# Mutating a minibinder against a DUF960 domain-containing protein

The target is a DUF960 domain-containing protein: MFEKSKGRYLTRGVDAEIPIELQVLMWQAVDQMPEPKDYLQVFRLSKESGLQIIHHTSEQPQFEMTYIAEAEKPVTAKVYIIDDGEHCTMLLAEEY

Starting binder: NKSLSELLQEFVDAMKNGESEEVIDEALKNVIYFHRSEMKKDKKKAKEFYTQLEKFYDKHIKVFEKNPQYMISFLFLILFLARQ

In silico complex, binder last:
Amino acid sequence: MFEKSKGRYLTRGVDAEIPIELQVLMWQAVDQMPEPKDYLQVFRLSKESGLQIIHHTSEQPQFEMTYIAEAEKPVTAKVYIIDDGEHCTMLLAEEY
Amino acid sequence: NKSLSELLQEFVDAMKNGESEEVIDEALKNVIYFHRSEMKKDKKKAKEFYTQLEKFYDKHIKVFEKNPQYMISFLFLILFLARQ
């Protein structure tokens, strides 16, 4: 899952709403996961005292990790990263 | 009033000691809040902090490698400061 040899894409919604630094963080988070990896990776972005909080989960196997990031413009969003077998795509949950 | 070196040492010690996620998170937040406070006084300090954090990361690489949650968060802080 999520082999670096696969094409990595993002939707126009992600491009418009998610700062590139957080996009990089989320791809890095998936790359640091041990195998096996669930095809669906869930990221809940929230704000705490001006900090960017990134809550990363998947279900099978269960995975949970939280990242604390400094950001110029923290965002609130729910983001998915999906491996569909051919490609890997980052998208907003509302686009799924 | 703790120095950046003292806050960084508290952060790495919390990770080394296997403290709870709550304790380690708070230590990391204190490092982040320190640079915010100092940059409000002098925005040009970002490069100085970037350099200090990079050296700290390199010195404690084995600790960070055992704690990927905090490795990712800390590297992102370094990247943030480097872009200032």

All structures and binding effects here are computed, not measured.

Trial 1. Q69W+M71L+S73Y alters binder helix 4, where Q69 and S73 hydrogen-bond to the backbone of target T66 and I68, respectively, and M71 grazes target Q32. After these mutations, the binder likely binds far more loosely. No reliable pose emerges, so any blame on bulky rings displacing the backbone bonds is conjecture.

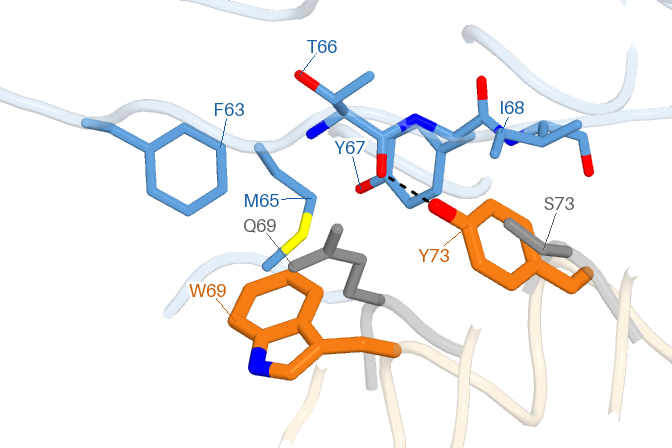
Q69W+S73Y near target M65, T66, Y67 and I68, with old side chains gray, new ones orange and target residues blue. The close-ups each come from a single predicted structure, whose polar contacts are dashed; a bond that most other predictions lack is treated as absent in the text.

Trial 2. R36H+F80K replaces a helix 2 arginine that bonds to the target's G50 backbone and salt-bridges its E70, and a helix 4 ring lying against target E70, A71 and E72. In summary, a predicted setback. H36 hydrogen-bonds to target E70, and K80 pairs with target E21 and E70. These links apparently cannot replace the arginine's bonds and the ring's packing.

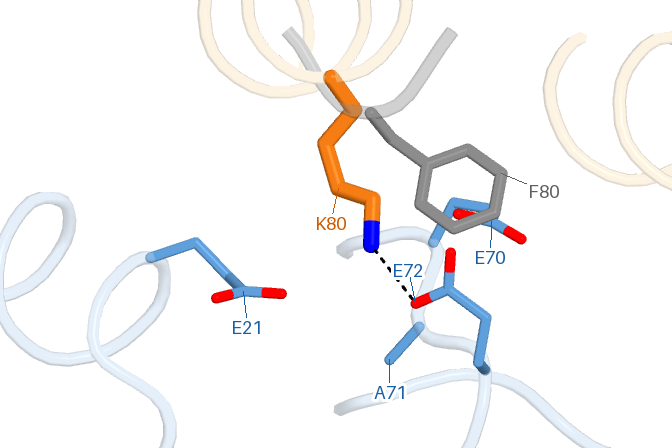
F80K near target E21, E70, A71 and E72.

Trial 3. R36L+Q69N changes the same arginine, plus the glutamine resting on target M65 and T66. The variant is predicted to associate far less readily than the running best. N69 keeps the backbone bond, while L36 only packs against target E70, making the arginine's lost polar bonds the likelier cause.

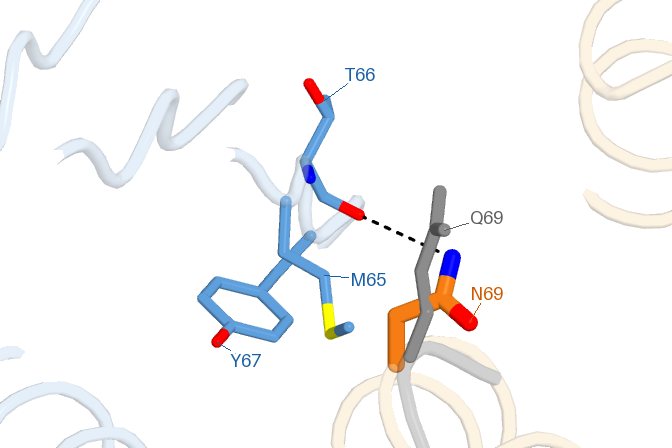
Q69N near target M65, T66 and Y67.

Trial 4. K29R+Q84F changes a helix 2 lysine that pairs with target E48 and touches target L51 and I68, and a terminal residue with no stable contact. The complex is likely much looser than with the running best. R29 keeps those contacts, F84 finds none, and binder R83 adds a salt bridge to target E72. The contacts do not explain the loss.

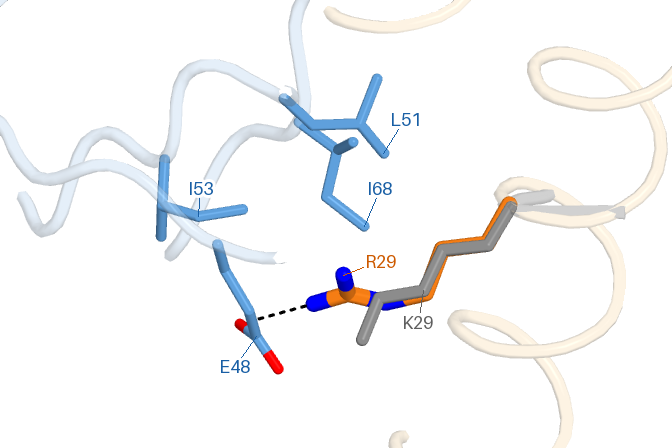
K29R near target E48, L51, I53 and I68.

Trial 5. D25E+L77K+R83P changes D25 in helix 2, against target I68, and L77 and R83 in helix 4, which respectively touch target E70 and salt-bridge target E21. Applied to the running best, it strongly disfavors predicted binding. The pose becomes uncertain. Proline may disrupt the helix, and lysine may fit poorly in a packed position.

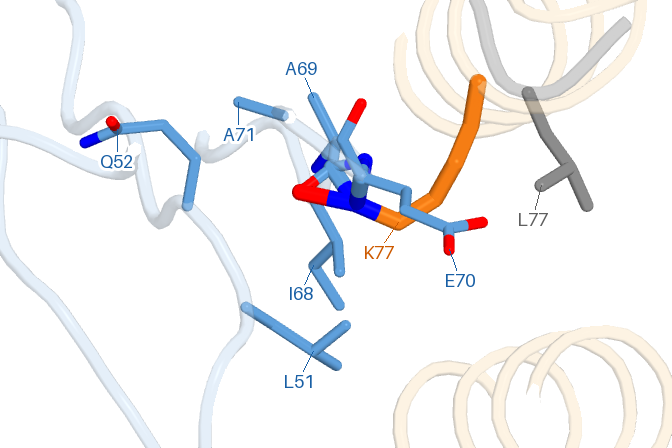
L77K near target L51, I68, A69 and E70.

Trial 6. Y33L+Q69T+F76L replaces the backbone-bonding glutamine, a helix 2 tyrosine against target L51, and a helix 4 phenylalanine against target E21, L22, L25 and A69. Afterward, the binder likely binds far more loosely. L33 loses contact, L76 reaches only target E21, and T69 trades its backbone bond for one to target Q32. Any of these losses could contribute.

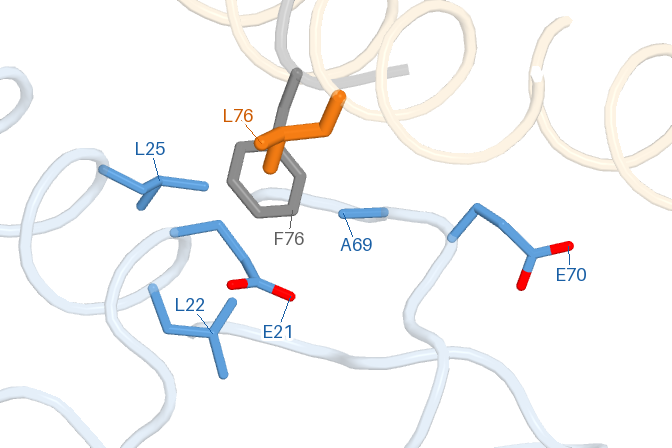
F76L near target E21, L22, L25 and A69.

Trial 7. K29I+K45L+I72L changes the lysine paired with target E48, a noncontacting helix 3 lysine, and a helix 4 isoleucine against target L25, Q32 and Y67. The prediction is a neutral change, so the starting design stays. I29 keeps its packing without the salt bridge, suggesting that the bridge is dispensable. L72 meets target L25, Q28, A29 and Y67.

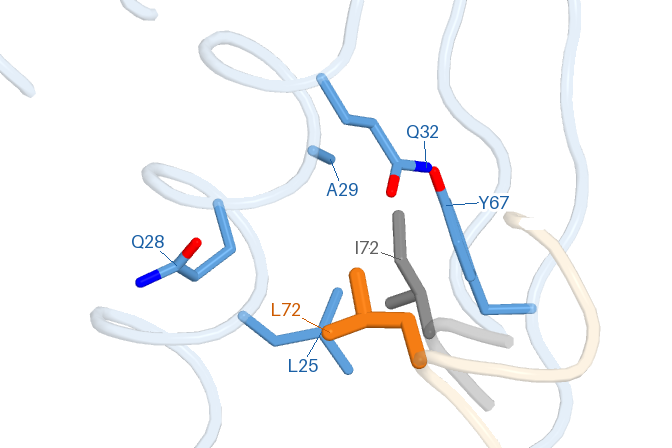
I72L near target L25, Q28, A29, Q32 and Y67.

Trial 8. L28K+L77A+F80I changes a helix 2 leucine that grazes target I68 and two residues packed on the target's E70–E72 loop. This variant is expected to associate far less readily. No dependable pose remains, perhaps because smaller side chains uncover the loop or the new charge disturbs the binder's fold.

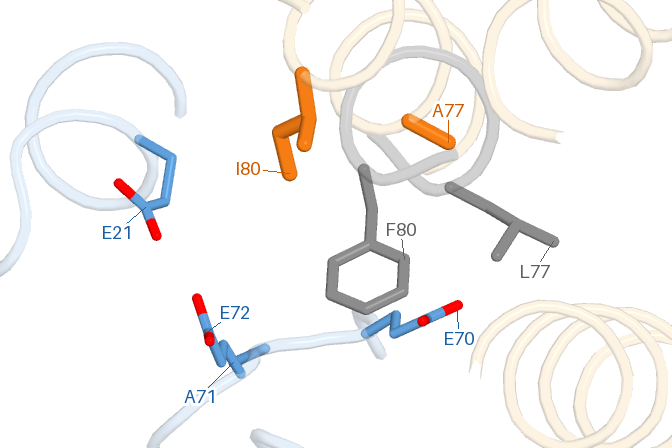
L77A+F80I near target E21, E70, A71 and E72.

Trial 9. I72L+L77I swaps isomers at positions touching target L25, Q32 and Y67, and target E70, respectively. The complex is likely tighter, and this design becomes the running best. L72 packs as in trial 7, while I77 only brushes target I68 and E70. That earlier neutral result hints that L77I helps, but its other mutations cloud the comparison.

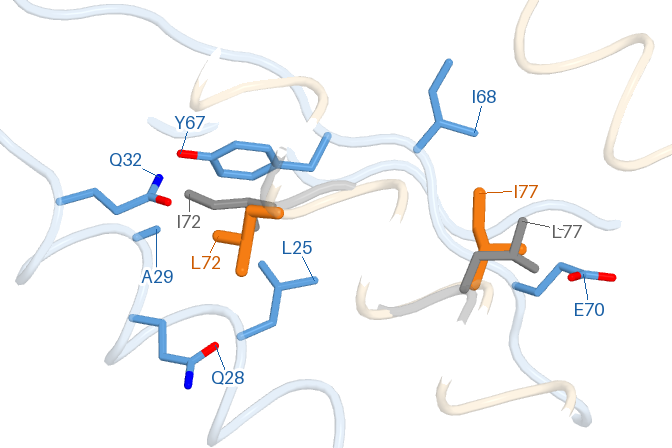
I72L+L77I near target L25, Q28, A29, Y67, I68 and E70.

Trial 10. D25S+L72I+F76S restores I72 and replaces D25, against target I68, and F76, now against target V24 and L25. Applied to the running best, it favors predicted binding and is kept. S25 makes scant contact, I72 regains target Q32, and S76 touches target L25 and hydrogen-bonds to the target's E21 backbone. Binder P68 gains contact with target Q32, and binder L79 with target E21 and V24. The small serine may let helix 4 settle closer.

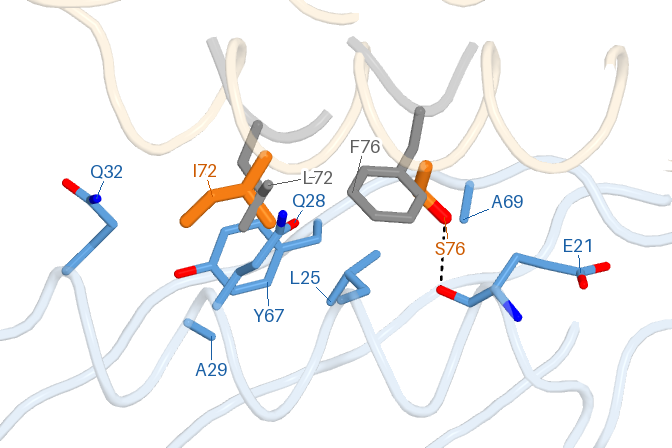
L72I+F76S near target E21, L25, Q28, Q32 and Y67.

Trial 11. H35Y+S73Y replaces a helix 2 histidine hydrogen-bonded to target E70 and the serine bonded to the target's I68 backbone. After both mutations, the binder likely binds as before, and neither is kept. Y35 grazes target E70, and Y73 lies on target I68 and A69, possibly offsetting the lost bonds. S73Y alone therefore need not explain trial 1.

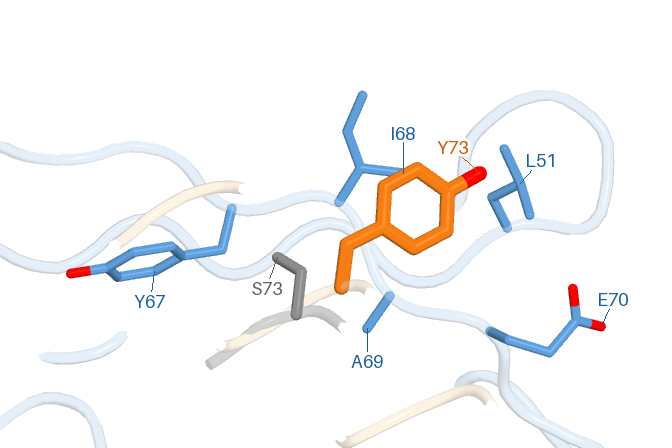
S73Y near target L51, Y67, I68 and A69.

Trial 12. K29M+Y33V+F80Y changes two residues against target L51, the lysine also touching target I68, and the ring covering target E21 and E70–E72. Overall, a predicted setback. M29 retains only target L51, V33 loses contact, and binder S76 loses its backbone bond. Y80 keeps the ring's contacts, so thinner helix 2 packing may contribute, though the added hydroxyl cannot be excluded.

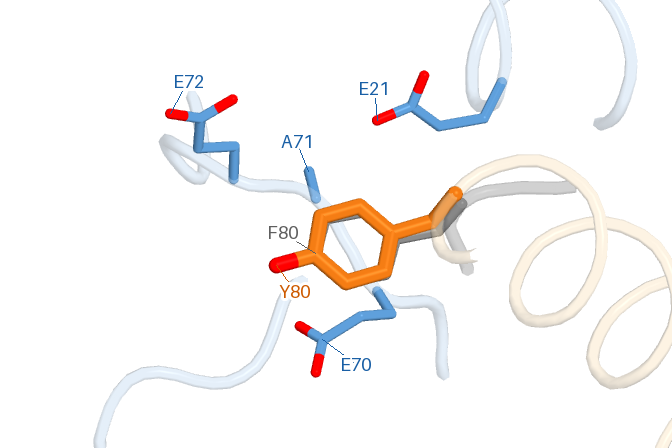
F80Y near target E21, E70, A71 and E72.

Trial 13. H35T alone replaces the histidine bonded to target E70. The variant is predicted to associate more readily and becomes the running best. T35 has no stable target contact, but binder S76 now bonds to the target's E70 backbone and touches its A69, and binder I72 gains target A29. Helix 2 sheds some packing, so the smaller residue may help indirectly by letting helix 4 seat better.

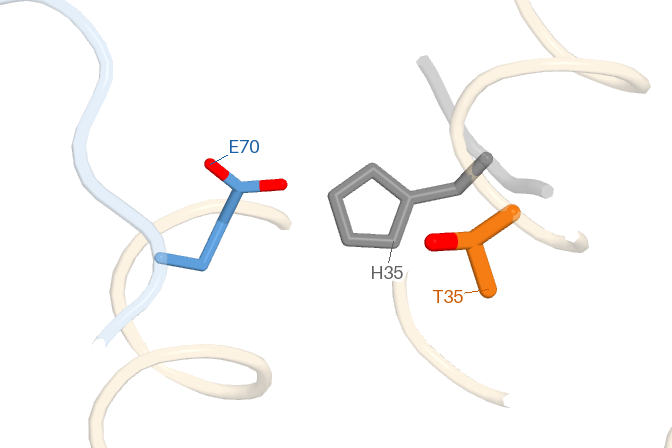
H35T near target E70.

Trial 14. K29N+P68S+F80R changes the lysine against target L51, a helix 4 proline that touches and backbone-bonds to target Q32, and the ring on the target loop. The complex is likely much looser. N29 and S68 make only glancing contacts, while R80 covers the loop and salt-bridges target E70. Weakened packing at binder positions 29 and 68 plausibly contributes, and a cation at 80 again brings no rescue.

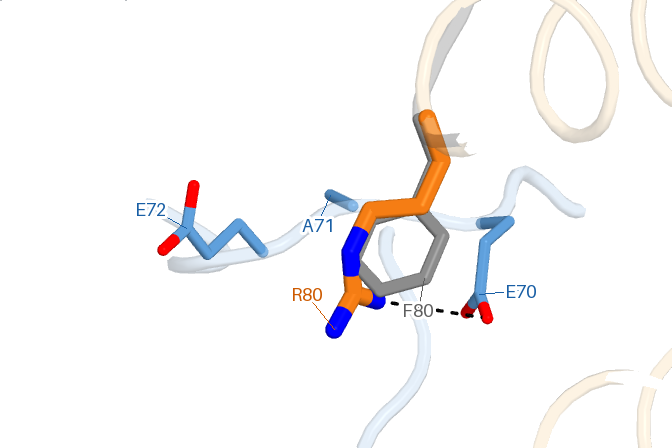
F80R near target E70, A71 and E72.

Trial 15. I32F+F80Y enlarges a helix 2 isoleucine between target L51 and E70, and the ring against target E70–E72. Applied to the running best, it strongly disfavors modelled binding. F32 additionally reaches target I68 and A69, and Y80 keeps its contacts, but binder S76 loses its backbone bond and, like binder L79, leaves target L25. Extra bulk may lever helix 4 away.

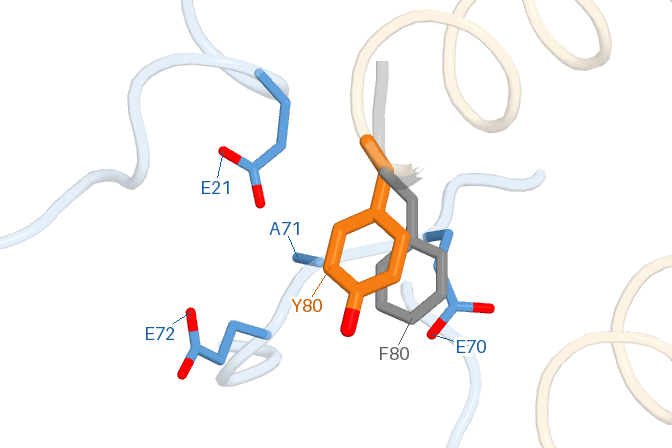
F80Y near target E21, E70, A71 and E72.

Trial 16. R83L replaces the arginine that rests on and salt-bridges target E21. After R83L, the binder likely binds as before, and the running best stands. L83 still touches target E21, suggesting that this charge pair adds little.

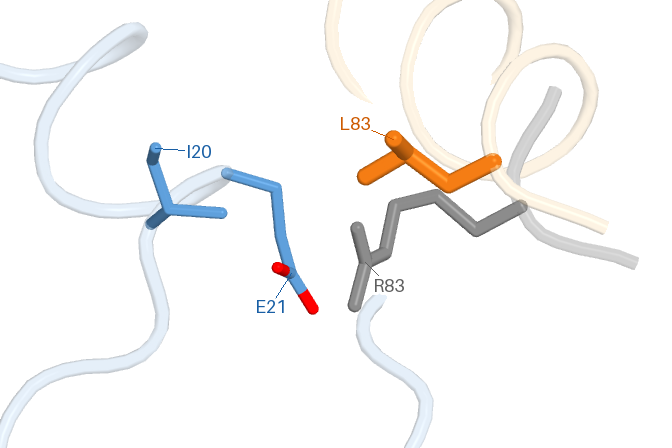
R83L near target I20 and E21.

Trial 17. I32K+L79Y changes the isoleucine against target L51 and E70, and a helix 4 leucine against target E21, V24 and L25. In sum, a large predicted setback. Y79 keeps those neighbors, but K32 leaves target L51, and binder R36 and Q69 lose their backbone bonds. A charge beside the target's leucine, or the larger ring, may shift the binder.

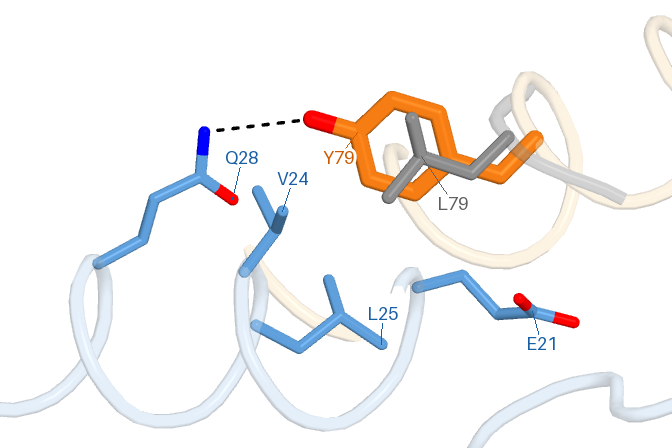
L79Y near target E21, V24, L25 and Q28.

The best design comes from trial 13, carries D25S+H35T+F76S+L77I, and is predicted to bind far better than the start, with a confidently modelled interface: NKSLSELLQEFVDAMKNGESEEVISEALKNVIYFTRSEMKKDKKKAKEFYTQLEKFYDKHIKVFEKNPQYMISFLSIILFLARQ

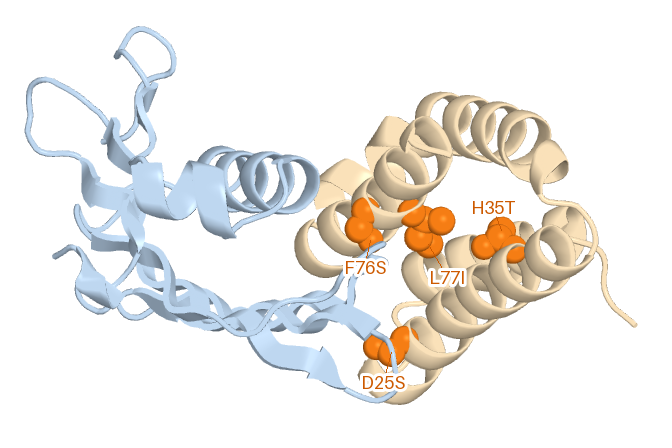
The final complex, with the target pale blue, the binder pale orange and side chains that differ from the start as orange spheres.

The predictions favor a binder whose helix 4 fits closely along the target. Aliphatic I72 and L79 cover the target helix around L25, and F80 covers the target's E70–E72 loop. Polar Q69, S73 and S76 bond to the target backbone at T66, I68 and E70, while binder P68 meets target Q32. From helix 2, hydrophobic I32 packs against target L51, and R36 links the target's G50 backbone and E70 side chain.

Small residues are favored at binder position 35 and probably 76, whereas salt bridges from K29 and R83 appear optional. The predictions argue against replacing R36 or F80, or placing bulk or charge at binder position 32, although those changes appear only alongside other mutations.